# A nanobody against a helical face of MobC

A phenylalanine lies among leucines, asparagines and charged side chains on a helical face of MobC, a plasmid mobilization relaxosome protein from Gammaproteobacteria. That face is the target site for a nanobody. Every structure and outcome here is computed, and none has been tested at the bench.

Target sequence: MPTERRVTLRLSKNITDKFDSLAKETGLNYSVLMRNALMKANPKLPSKEGLKNQLQIIRLMSKSSNNINQIAHHLNSLNLQGKLEYNEFIHYLRILDTIEAQQHLLLSTITQ

Starting nanobody: QVKLEESGGGLVQAGRSLRLSCAASEHTSSIVAMGWFRQAPGKERESVAVISARSDITSYADSVKGRFTISRDNAKKTLYLQMNSLKPEDTAVYYCAAIYTDPYAPPSWGQGTQVTVSS

Numbering runs sequentially along each chain, with no antibody scheme. Swaps are always in the nanobody, and each design is compared with the parent sequence, meaning the best one so far.

## CDR1 and the acidic patch

M34 in CDR1 has no steady contact with the target. Would you keep M34L or drop it?

Either way; predicted binding doesn't shift. Leucine makes no steady contact either, and the parent sequence stays.

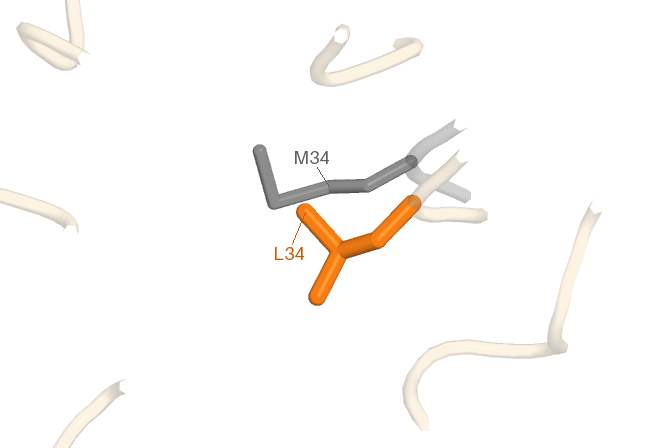
M34L has no target residue close enough to draw; close-ups show old side chains in gray, new ones in orange and target residues in blue. Here and below, any dashes link polar atoms that lie close in one sampled model; the text counts only contacts that most of the models share.

R54 in CDR2 rests against target D97 and forms a salt bridge with it. What's the verdict on R54Y?

Unfavourable, with weaker predicted binding. The model cannot place this design reliably. Tyrosine has no positive charge to offer D97, which probably explains the loss.

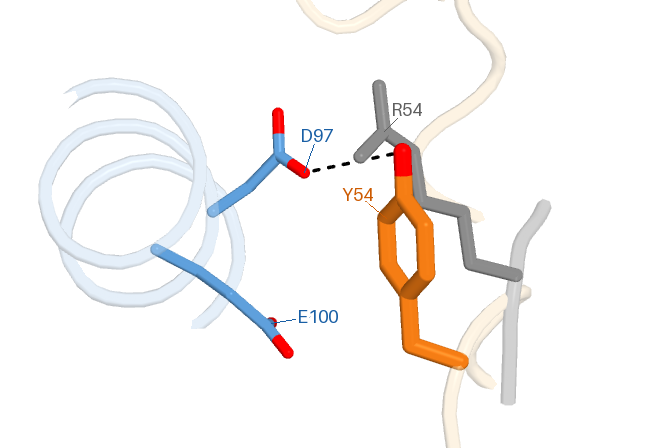
R54Y is shown with target D97 and E100.

Beside R54 and its bridge to target D97, S55 makes no steady contact. Where does R54K with S55R land relative to the parent sequence?

Above it in predicted binding, so both swaps carry forward. K54 bridges to target D97 and E100, and R55 also pairs with E100. Two positive side chains seem to suit this acidic patch, though neither swap can claim the credit alone.

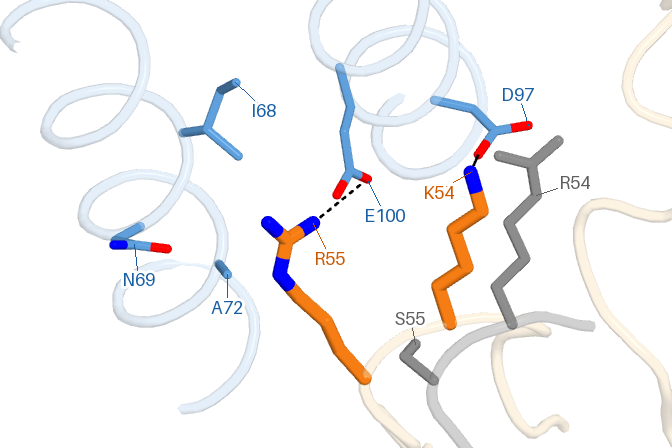
R54K and S55R are shown with target N69, A72, D97 and E100.

V32 in CDR1 lies against target L93 and R94, while R55 pairs with E100. Evaluate V32W with R55I: better binder, worse binder, or equivalent?

A much worse binder in the prediction, with no dependable pose. Tryptophan may be too bulky for valine's place, and isoleucine cannot form a salt bridge. Either could be responsible.

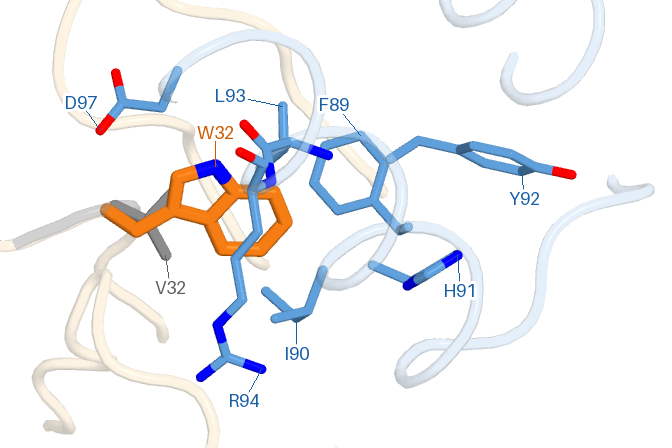
V32W, laid onto the parent's pose, is shown with target I90, L93, R94 and D97.

## CDR1 and CDR3 around target R94

V32 touches target L93 and R94. T101 in CDR3 hydrogen-bonds to D97 and, through its backbone, to R94. True or false: V32I with T101S would favor binding.

False; predicted binding is about the same, and neither swap is kept. I32 adds a contact with D97, and S101 preserves both hydrogen bonds, presumably because serine retains the hydroxyl.

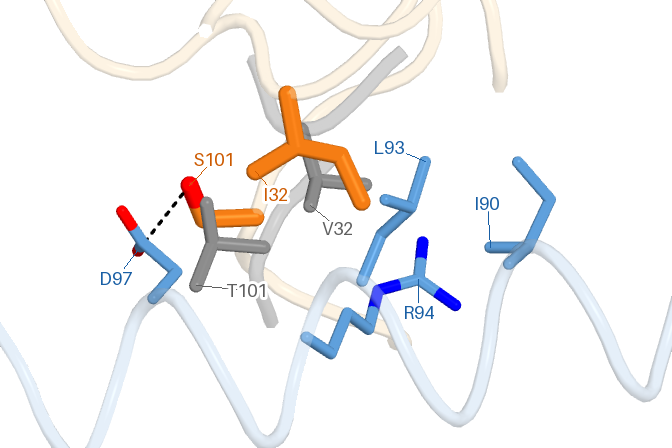
V32I and T101S are shown with target I90, L93, R94 and D97.

T101 bonds to target R94 and D97, while its neighbour D102 only grazes R94. Does T101I with D102P bring about stronger binding?

No, predicted binding weakens sharply, and the pose is uncertain. Isoleucine lacks a hydroxyl for D97, and proline restricts the backbone, so the pair may disturb both the bonding and the shape of CDR3.

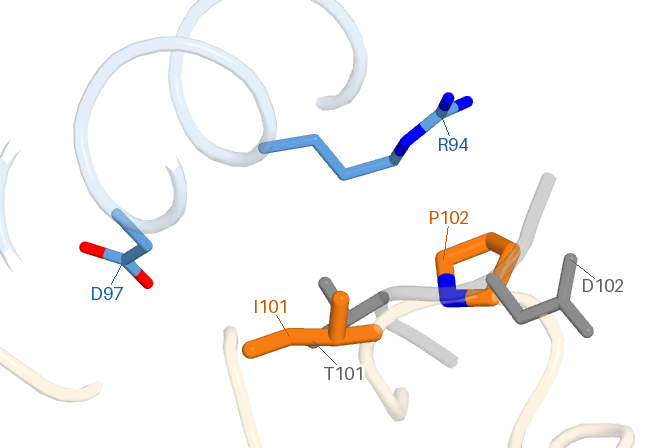
T101I and D102P are shown with target R94 and D97.

T28 in CDR1 makes no lasting contact with the target. Would you keep T28S or drop it?

Either way; modelled binding holds level. Serine also stays clear of the target, so the parent sequence stands.

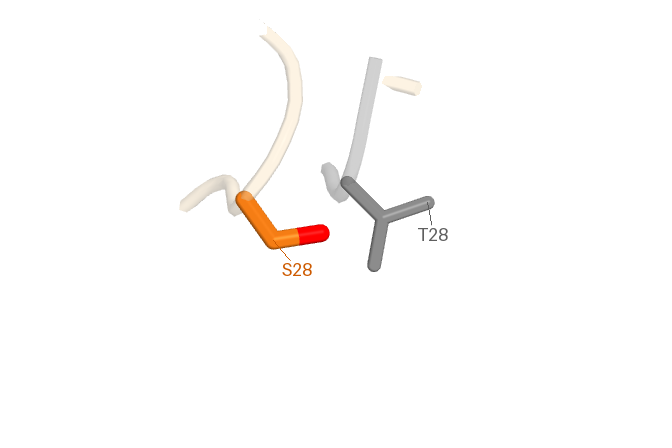
T28S is shown with no target residue near enough to draw.

## CDR2 and CDR3 along the helices

I57 in CDR2 nestles against target A72 and F89, and D102 brushes R94. What's the verdict on I57E with D102H?

Unfavourable: computed binding is weaker, and no reliable pose emerges. A charged glutamate is probably a poor partner for those nonpolar side chains, although the histidine may contribute too.

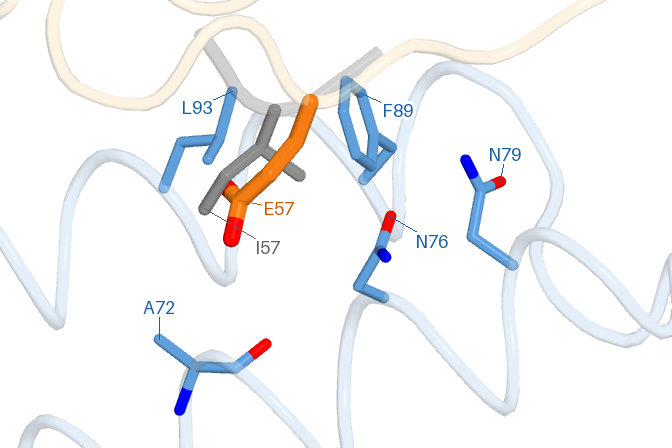
I57E is shown with target A72, N76, N79, F89 and L93.

S52 in CDR2 touches target L93, and I99 in CDR3 touches I90. Where does S52N with I99H land?

Below the parent sequence in predicted binding. The model settles on no clear arrangement. Asparagine may crowd L93, or the more polar histidine may suit I90 poorly; this design cannot separate the two.

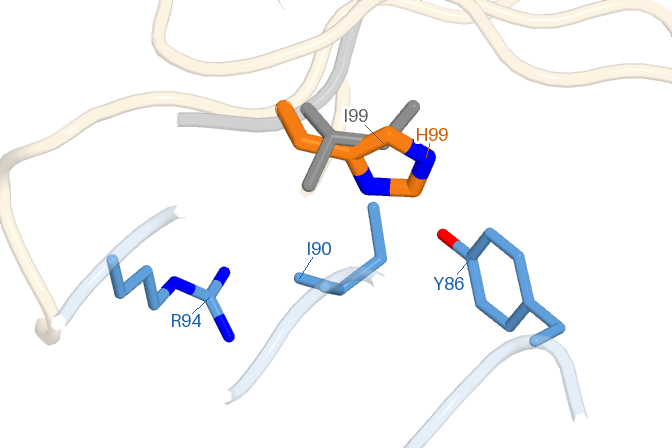
I99H, laid onto the parent's pose, is shown with target Y86, I90 and R94.

K54 bridges to target D97 and E100, and I57 sits against A72 and F89. Evaluate K54Y with I57S: better, worse, or equivalent?

Far worse in the prediction, without a trustworthy pose. The design gives up a positive charge and a hydrophobic side chain together, plausibly loosening CDR2 in two places.

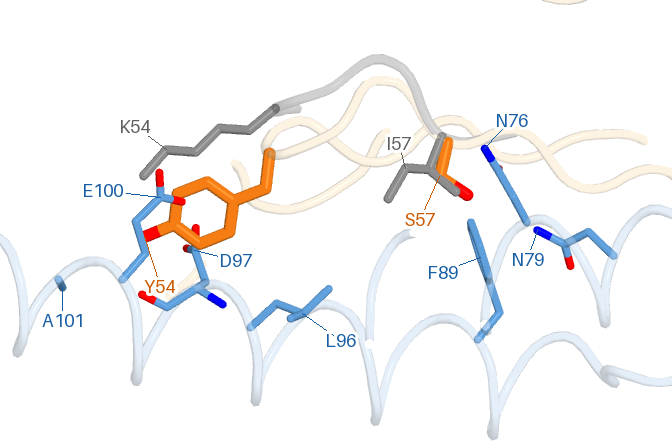
K54Y and I57S, laid onto the parent's pose, are shown with target N76, F89, D97 and E100.

K54 pairs with the same target acids, and D102 lies at the edge of R94. True or false: K54F with D102Y would favor binding.

False; it is predicted to disfavor binding, and its placement is unclear. Each aromatic tried at position 54 accompanies a decline, which suggests that the charge matters, though D102Y may share the blame here.

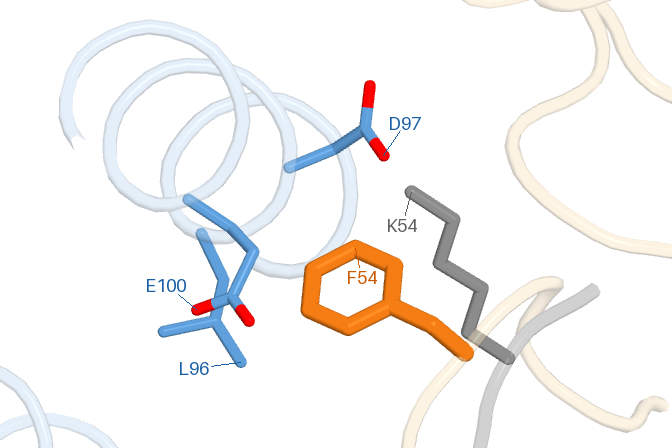
K54F is shown with target L96, D97 and E100.

## Around target F89 and N79

I57 contacts target A72 and F89. Does I57F bring about stronger binding than the parent sequence?

Yes, much stronger predicted binding results, and this becomes the parent sequence. F57 keeps both contacts and reaches target H73 and N76. Elsewhere, R55 settles against A72 and T101 against D97, while V50 loses touch with F89 and I99 with I90. The broad ring probably fills the space between A72 and F89 more completely than isoleucine.

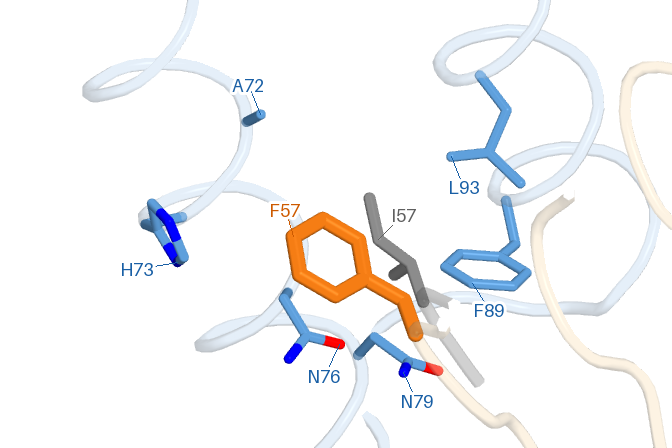
I57F is shown with target A72, H73, N76 and F89.

V32 rests on target L93 and R94, while S59 in CDR2 hydrogen-bonds to N79 and touches F89. Would you keep V32P with S59K or drop it?

Keep it; predicted binding improves, and both swaps join the parent sequence. P32 lies against target D97 instead. K59 retains the N79 bond, stretches along N79, E85, Y86 and F89, and hydrogen-bonds to the backbone of L84. Nanobody V50 and I99 regain their lost contacts. Lysine's reach is a plausible reason, but proline's share is unknown.

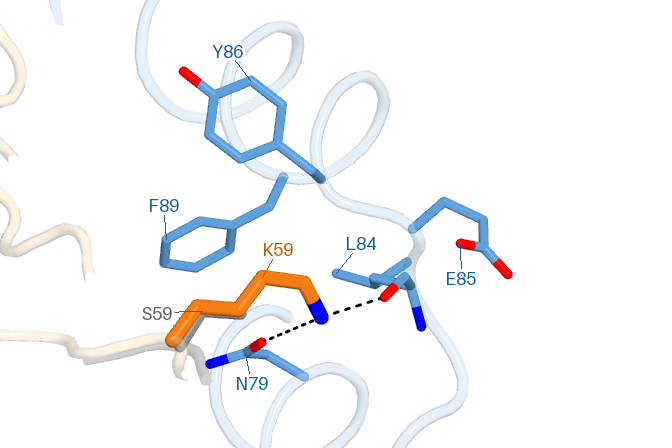
S59K is shown with target N79, L84, E85, Y86 and F89.

F57 spans target A72, H73, N76 and F89. What's the verdict on F57T?

Unfavourable, with much weaker predicted binding. Threonine reaches only N76 and F89, and nanobody T101 no longer packs against D97. The smaller side chain likely leaves much of the ring's space empty.

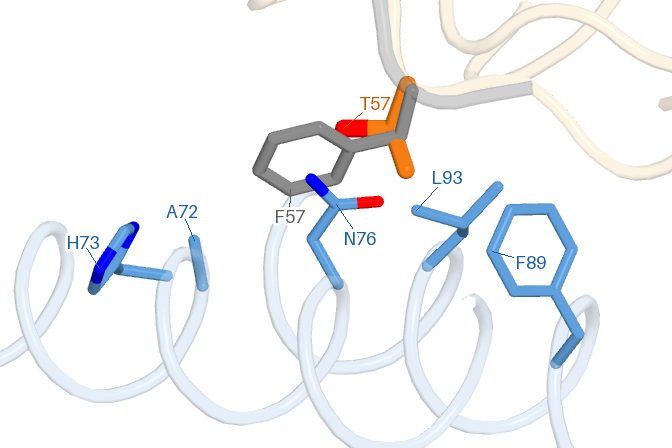
F57T is shown with target A72, H73, N76 and F89.

K59 runs along target N79, E85, Y86 and F89, bonding to N79 and the L84 backbone. Where does K59M land?

Far below the parent sequence in predicted binding. Methionine packs against the same residues but makes neither hydrogen bond. Nanobody S30 loses a hydrogen bond to D97 and P32 its contact there, while T101 gains contact with R94. Length alone seems insufficient: lysine's charged, hydrogen-bonding tip appears to matter.

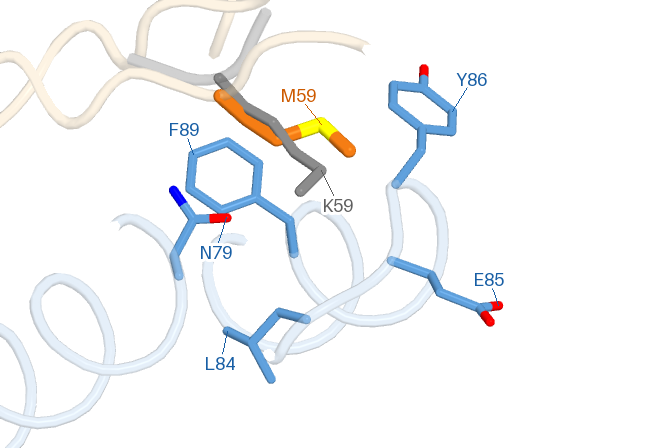
K59M is shown with target N79, L84, E85, Y86 and F89.

F57 covers target A72, H73, N76 and F89, while D102 just skims R94. Evaluate F57G with D102E: better, worse, or equivalent?

Much worse by prediction, with no convincing pose. Glycine removes the side chain entirely, which fits the decline seen with threonine, although an effect of D102E cannot be excluded.

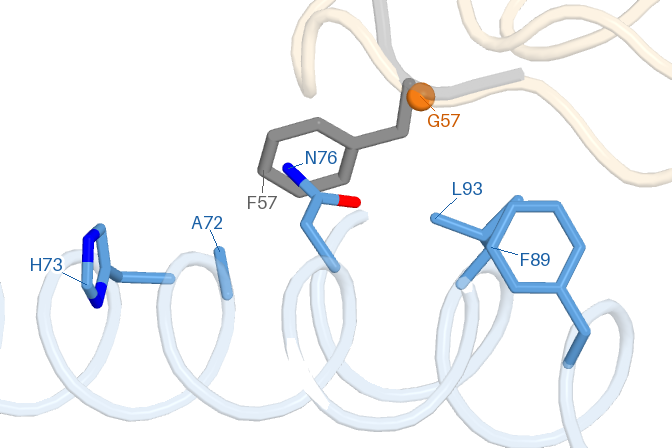
F57G is shown with target A72, H73, N76 and F89.

## The whole interface

The best design carries V32P, R54K, S55R, I57F and S59K. Its predicted binding is far better than that of the start, and its modelled interface is moderately confident.

Final nanobody: QVKLEESGGGLVQAGRSLRLSCAASEHTSSIPAMGWFRQAPGKERESVAVISAKRDFTKYADSVKGRFTISRDNAKKTLYLQMNSLKPEDTAVYYCAAIYTDPYAPPSWGQGTQVTVSS

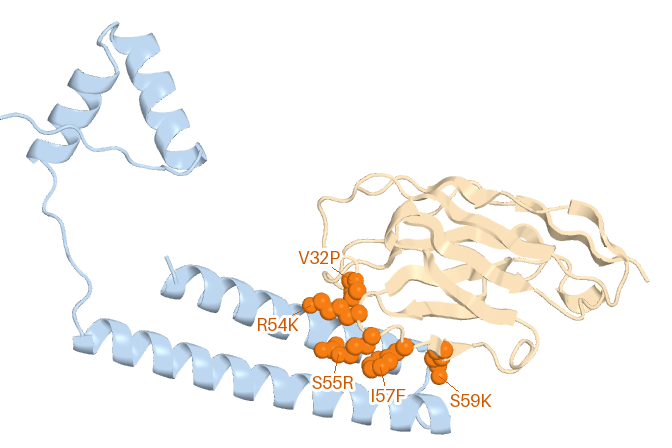
The final complex shows the target in pale blue, the nanobody in pale orange and the changed side chains as orange spheres.

The predictions favor a binder anchored by CDR2. Position 57 does best with a large hydrophobic ring against target A72, H73, N76 and F89. Position 59 favors lysine, which combines packing with hydrogen bonds to N79 and the L84 backbone. Positive side chains suit positions 54 and 55, both of which pair with E100 in the final model.

Around that core, nanobody S30, P32 and T101 meet target D97, and the Y100 backbone and P103 meet R94. F37, S47 and V50 rest on Y86, S52 on L93, and I99 on I90. Conservative swaps at positions 28 and 34 make little predicted difference.

The predictions argue against small or acidic residues at 57, methionine at 59 and aromatics at 54. Tryptophan at 32, losing the charge at 55 or the hydroxyl at 101, and changing S52, I99 or D102 also look risky, though that evidence comes only from paired swaps.